# Designing a minibinder against Prp

The target is the ribosomal processing cysteine protease Prp from Bacillota.

Target sequence: MIRAEFFTFSDGESAGFRVSGHSGAGEAGYDIVCAAVSSAAYLVANAITDVAGIKASVHVKDGDMDCKIAPEDAEACAVLLKGLRFHLMALSRQYPQNIQIIDTEV

Starting binder sequence: SSEELREIILGKVIYAAYKAGRTYAEMEEGDASERERAVARIKVRMYALLIKLLREEVGEEVADRARREVFRKNPDLERYRGRVRELVEQ

Backbone model:
Amino acid sequence: MIRAEFFTFSDGESAGFRVSGHSGAGEAGYDIVCAAVSSAAYLVANAITDVAGIKASVHVKDGDMDCKIAPEDAEACAVLLKGLRFHLMALSRQYPQNIQIIDTEV
Amino acid sequence: SSEELREIILGKVIYAAYKAGRTYAEMEEGDASERERAVARIKVRMYALLIKLLREEVGEEVADRARREVFRKNPDLERYRGRVRELVEQ
């Protein structure tokens, strides 16, 4: 199951995300969900860092990716992080056995 | 400014959306697997969602300007507007 964790600051503003997966090799739909989640996560991280020029903390290794922003950047990134969350929520409704959405206060 | 930044991001997302729409159209005409087509469709839906959200932030006039600029620079992509709209409305 893929885990898509969305971080929020104490005031409710978006603080970033982490996507990680356990090996689900052989399950139907898993390859589709992995590819879709990776694509969306990279799009949003690149929009924050390369397009918006915001210095986000981005770590990528072996099926685990996180992107975290500072509180002063929350307003500028809000629409992108909200869009990612809405998209992955819709994906989790289509593939409920393959992806889980988690909200975490930081 | 934050509004200028959102317009720049919107332009990049619109460009990406129509390129993805072209890729999806090419897959329907070719030998792409059902898995490949499903991933491409999901990509188009993600871009379309971001366009919708950014359009709500910047307003219709700014969003239309960003879209016109993308098609002015990339006239061959305009033909895929219908394909992208179809995928969004599913």

Every structure and binding outcome described here is a computational prediction, not a measurement.

## Along binder helix 2

Does the Leu49His/Leu53Trp variant bind less or more avidly than the starting design? Far less avidly, by prediction. Originally, binder Leu49 rests against target Gly83, Phe86 and His87, and binder Leu53 also meets that phenylalanine. The variant cannot be placed reliably on the target and is dropped. A polar histidine or a bulky tryptophan could spoil this fit, but their effects cannot be separated.

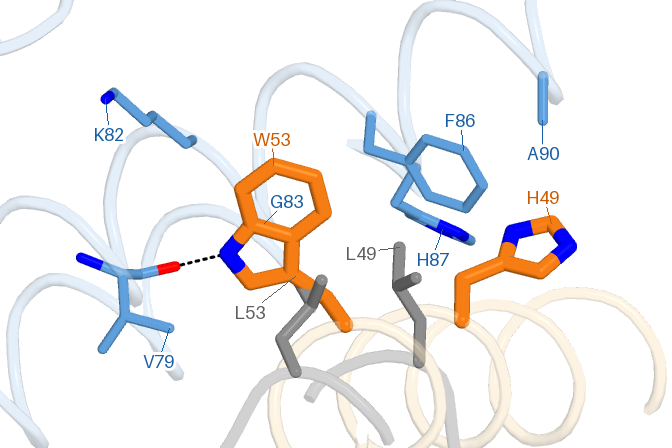
Leu49His/Leu53Trp near target Gly83, Phe86 and His87, with old side chains in gray, new ones in orange and target residues in blue. Dashes in these pictures mark polar contacts in a single prediction; some don't hold up in repeat predictions, and the text doesn't count them.

Would Arg35Ala tighten or loosen the grip on the target? Tighten it, the prediction says, and this variant becomes the current lead. Binder Arg35 forms a salt bridge with target Asp31 and leans on target Ile32; alanine keeps only the Ile32 contact. The contacts do not explain the gain, though the bridge may not repay the cost of immobilizing a long, flexible side chain.

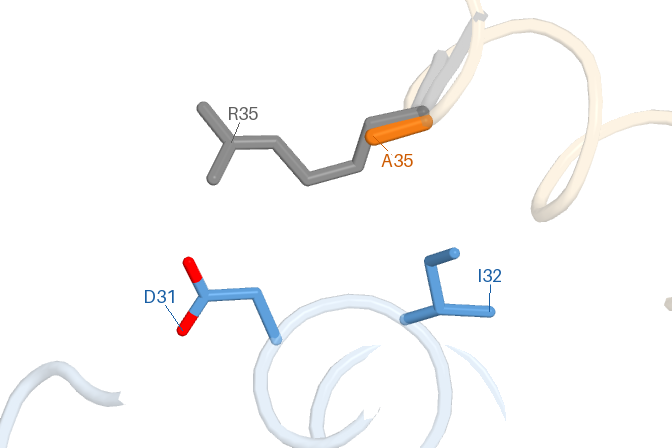
Arg35Ala beside target Asp31 and Ile32.

Is Tyr47Phe/Leu49Ser an upgrade? No, it is a large predicted downgrade. In the current lead, binder Tyr47 lies against target Leu43, while binder Leu49 covers target Gly83, Phe86 and His87. No dependable bound arrangement emerges for the variant. Both polar replacements of Leu49 fare badly, suggesting a need for a hydrophobic side chain, but each comes with another mutation that could be responsible.

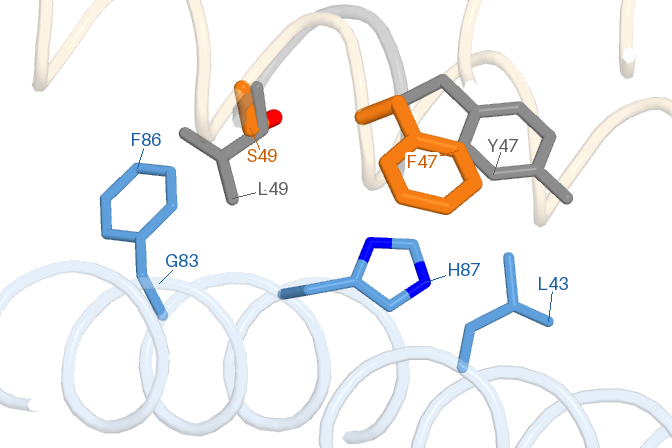
Tyr47Phe/Leu49Ser with target Leu43, Gly83, Phe86 and His87.

How does Leu54Phe rate as a change to binding? Neutral, most likely, according to the prediction, so the current lead stays. Binder Leu54 touches target Val79, and the larger ring also reaches target Leu80. Meanwhile, binder Leu50 loses touch with target Leu43, so gain and loss may cancel.

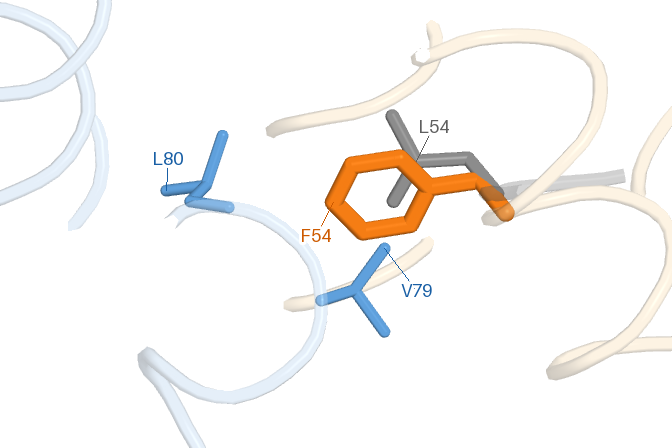
Leu54Phe next to target Val79 and Leu80.

Does Glu57Asp improve binding? No, it makes predicted binding much worse. Either side chain at binder position 57 touches target Val79, so the contacts leave the drop unexplained. Aspartate keeps the charge but is one methylene shorter and less comfortable in a helix, and either difference could matter.

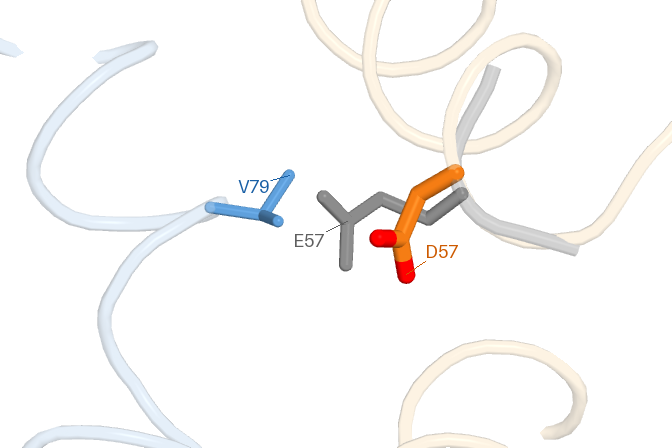
Glu57Asp beside target Val79.

Does the Leu50Phe variant bind less or more avidly than the current lead? Less avidly, as modelled. Binder Leu50 sits among target Leu43, Leu80 and Gly83, and phenylalanine adds target Val44. However, binder Ile42, Met46 and Leu49 lose their respective contacts with target Ala36, Leu84 and Gly83. The ring may act as a wedge, gaining a partner at its neighbours' expense.

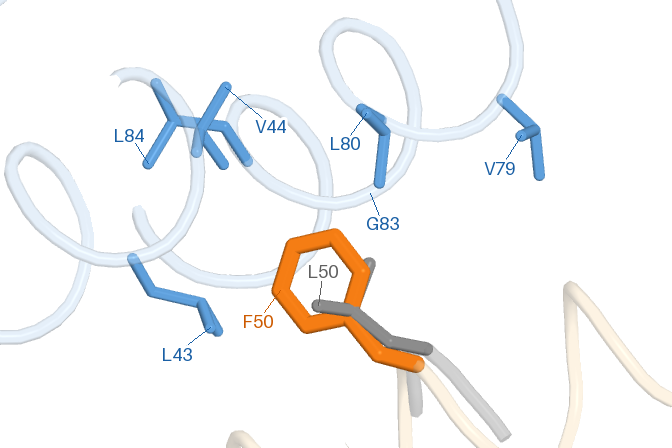
Leu50Phe among target Leu43, Val44, Leu80 and Gly83.

Would Ala38Leu tighten or loosen the grip? It is predicted to loosen it greatly. Binder Ala38 already meets target Ile32, and leucine finds no additional partner. The contacts show no clear cause, but there may be room here for only a small side chain.

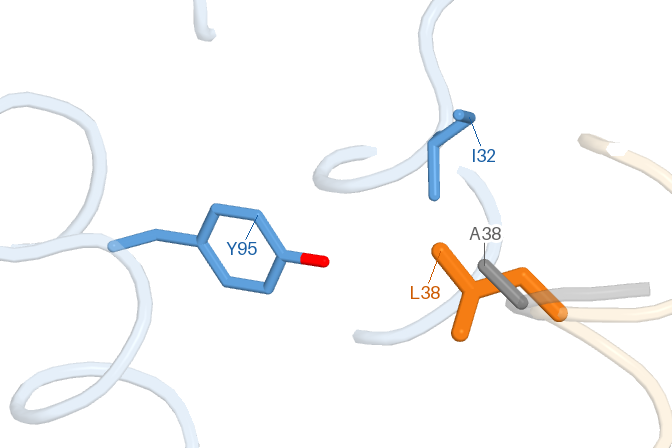
Ala38Leu near target Ile32 and Tyr95.

Is Met46Phe/Leu54Phe an upgrade? Yes, a predicted upgrade, and both mutations join Arg35Ala in the current lead. Binder Met46 nestles among target Ala40, Leu43, Leu84 and His87; phenylalanine trades Leu43 for Val44 and keeps the rest. Binder Phe54 again adds target Leu80 to Val79, and binder Leu50 again loses target Leu43. On helix 1, binder Arg6 gains a salt bridge to target Glu75, and binder Ile9 reaches target Ala52.

Since Leu54Phe alone is neutral, the gain probably comes from Met46Phe or from the pairing. A rigid ring may fill this largely hydrophobic site better than flexible methionine does.

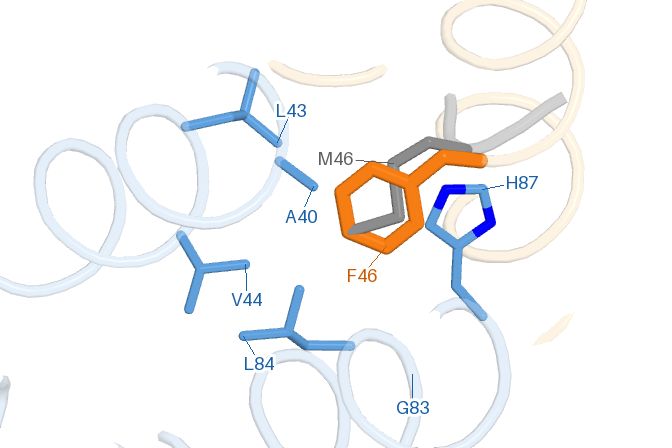
Met46Phe among target Ala40, Leu43, Val44, Leu84 and His87.

## The face formed by binder helices 1 and 2

How does Ile9Gln rate? Most likely neutral for computed binding, and it is not kept. Binder Ile9, on helix 1, touches target Ala52 and Leu80. Glutamine retains Leu80 and hydrogen-bonds to the backbone of target Ala76. Nearby contacts shuffle: binder Arg6 bonds to the backbone of target Glu75, for example, while binder Lys12 leaves target Val51. The new hydrogen bonds may merely replace those made with water.

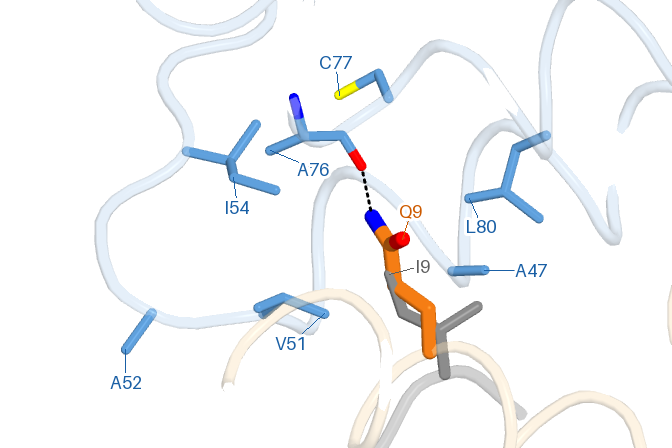
Ile9Gln near target Ala52, Ala76 and Leu80.

Does Phe46Tyr improve binding? No, predicted binding is far worse. On binder helix 2, tyrosine still meets target Ala40, Leu84 and His87 but loses Val44. The only addition is a hydroxyl, which is probably costly to bury in a snug, mostly nonpolar site.

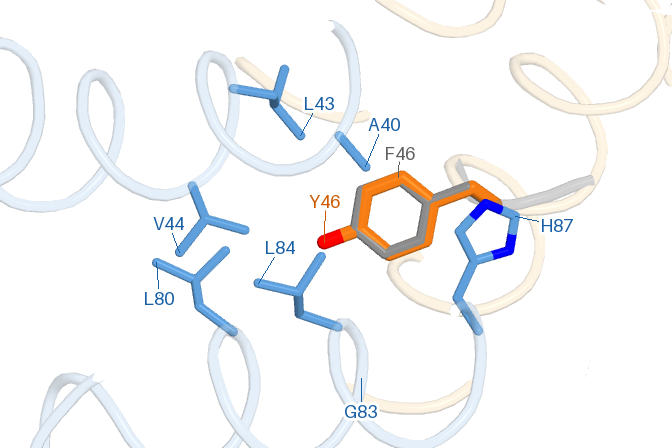
Phe46Tyr with target Ala40, Val44, Leu84 and His87.

Does the Arg6Leu/Ile42Met variant bind less or more avidly than the current lead? About equally avidly, by prediction, so neither mutation is adopted. Binder position 6 gives up its salt bridge to target Glu75 and only grazes target Ala76. On helix 2, binder Met42 keeps isoleucine's contacts with target Ala36 and Leu91 and adds Ile32 and Tyr95. Wider packing may offset the lost bridge, or neither may matter much.

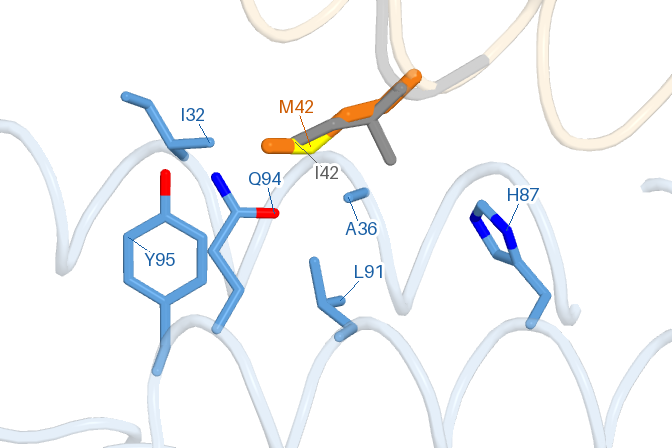
Ile42Met among target Ile32, Ala36, Leu91 and Tyr95.

Would Ile9Gln/Lys12Ala tighten or loosen the modelled grip? Probably neither, and the current lead stands. Binder Gln9 keeps target Ala52 and Leu80 and again bonds to the backbone of target Ala76. Trimming binder Lys12 loses target Ala47 but preserves target Val51, which binder Ile8 now also touches. Helix 1 seems able to settle in several comparable ways.

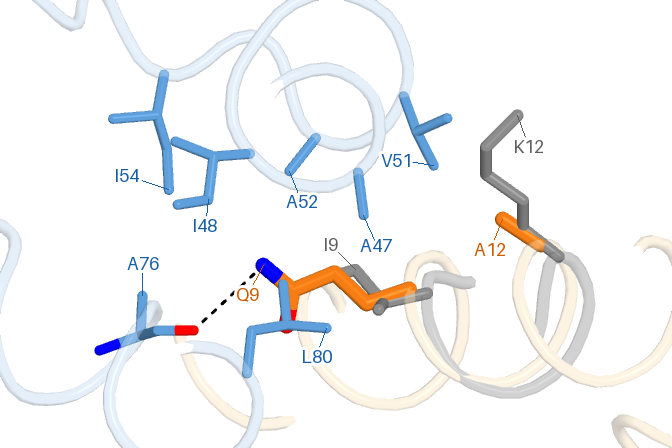
Ile9Gln/Lys12Ala near target Ala47, Val51, Ala52, Ala76 and Leu80.

## The periphery

Is Tyr15Glu an upgrade? No, more of a predicted sidegrade, and it is left behind. Neither side chain at this position on binder helix 1 makes lasting contact with the target, which may be why replacing a ring with a charge matters so little.

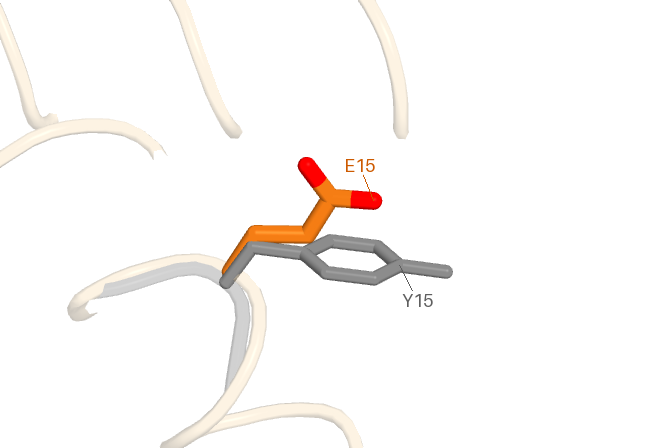
Tyr15Glu, with no target residue close enough to be drawn.

How does Arg83Ala rate? Its expected effect on binding is neutral, so the current lead is unchanged. Binder position 83 lies on helix 4, where neither arginine nor alanine steadily engages the target. Its positive charge appears dispensable.

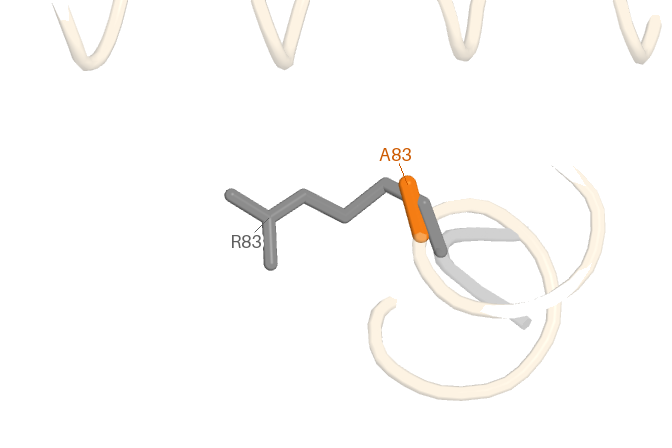
Arg83Ala, with no target residue near enough to show.

## Around target Ala36, Ser39 and Leu43

Does Ile9Gln/Lys43Leu improve binding? No, it is roughly neutral in the prediction and is not carried forward. Binder Lys43 touches target Ser39, and leucine there adds target Leu43. Binder Gln9 exchanges target Ala52 and Leu80 for Val51 and the backbone bond to Ala76. Among other shifts, binder Ser2 gains a hydrogen bond to target Glu75, binder Arg6 loses its salt bridge, and binder Ala38 leaves target Ile32. These changes plausibly balance out.

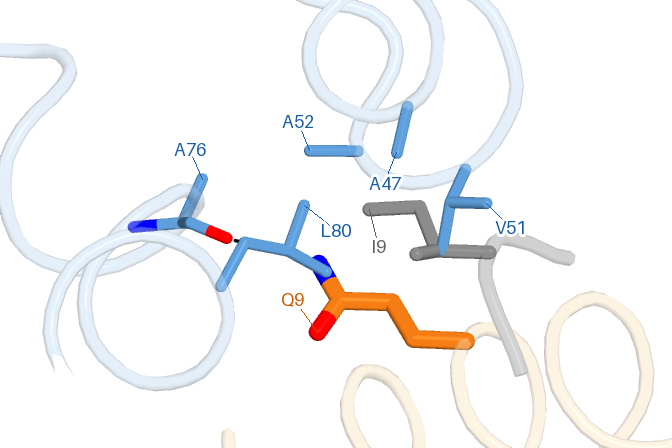
Ile9Gln with target Val51, Ala52, Ala76 and Leu80.

Does the Ala16Glu/Ile42Leu variant bind less or more avidly? About equally avidly, as computed, so the current lead remains. Binder Ala16 only brushes target Leu43, whereas glutamate rests against it. Binder Leu42 meets target Ala36 and Leu91 just as isoleucine does, and binder Ser2 picks up target Glu75 and Ala76. Extra contact along helix 1 apparently buys little.

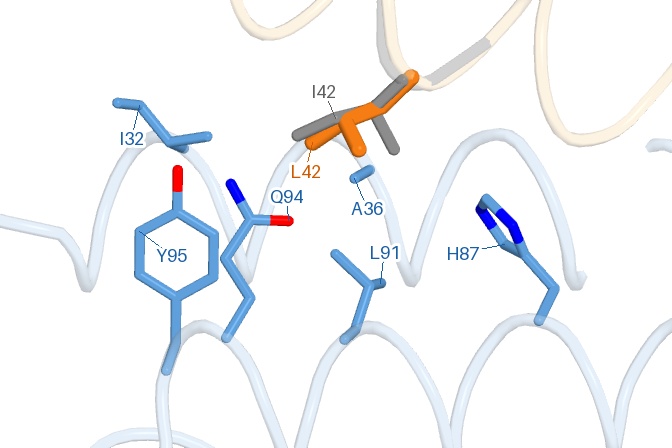
Ile42Leu near target Ala36 and Leu91.

## The whole interface

The best design overall is Arg35Ala/Met46Phe/Leu54Phe. It is predicted to bind far better than the starting design, and its interface is modelled with confidence.

Final binder sequence: SSEELREIILGKVIYAAYKAGRTYAEMEEGDASEAERAVARIKVRFYALLIKLFREEVGEEVADRARREVFRKNPDLERYRGRVRELVEQ

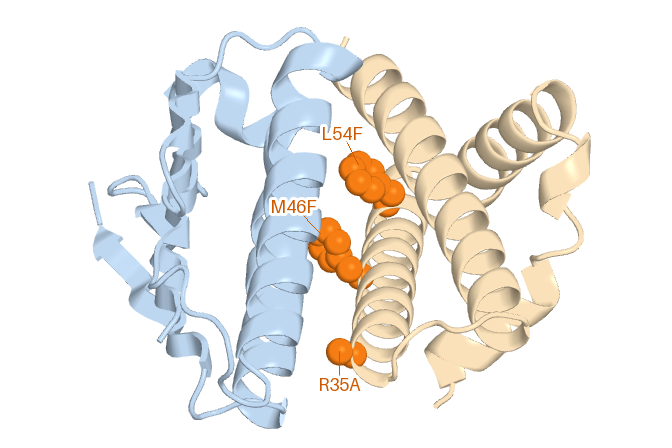
The final complex, with the target in pale blue, the binder in pale orange and the Arg35Ala/Met46Phe/Leu54Phe side chains as orange spheres.

The predictions favor a closely fitted, mostly hydrophobic face on binder helix 2. At its centre, they prefer phenylalanine at position 46, against target Ala40, Val44, Leu84 and His87. They also favor alanine at binder positions 35 and 38, beside target Ile32, along with leucine at binder position 50 and glutamate at 57. Binder Tyr47, Leu49 and Leu53 are prudent to keep, although that evidence comes only from paired mutations.

There is more freedom elsewhere on the binder. Position 54 accepts leucine or phenylalanine, though Phe46 is modelled only with the latter. Position 42 appears to tolerate isoleucine, leucine or methionine. Helix 1 contributes contacts through positions 5, 6, 9 and 12, but none of the variants tried on that helix clearly shifts predicted binding.

The binder changes that the predictions argue against are a hydroxyl on the ring at 46, extra bulk at 38 or 50, a shorter acid at 57 and, less certainly, a polar side chain at 49. On this target, they favor side chains that fit the available space over those that simply touch more of it.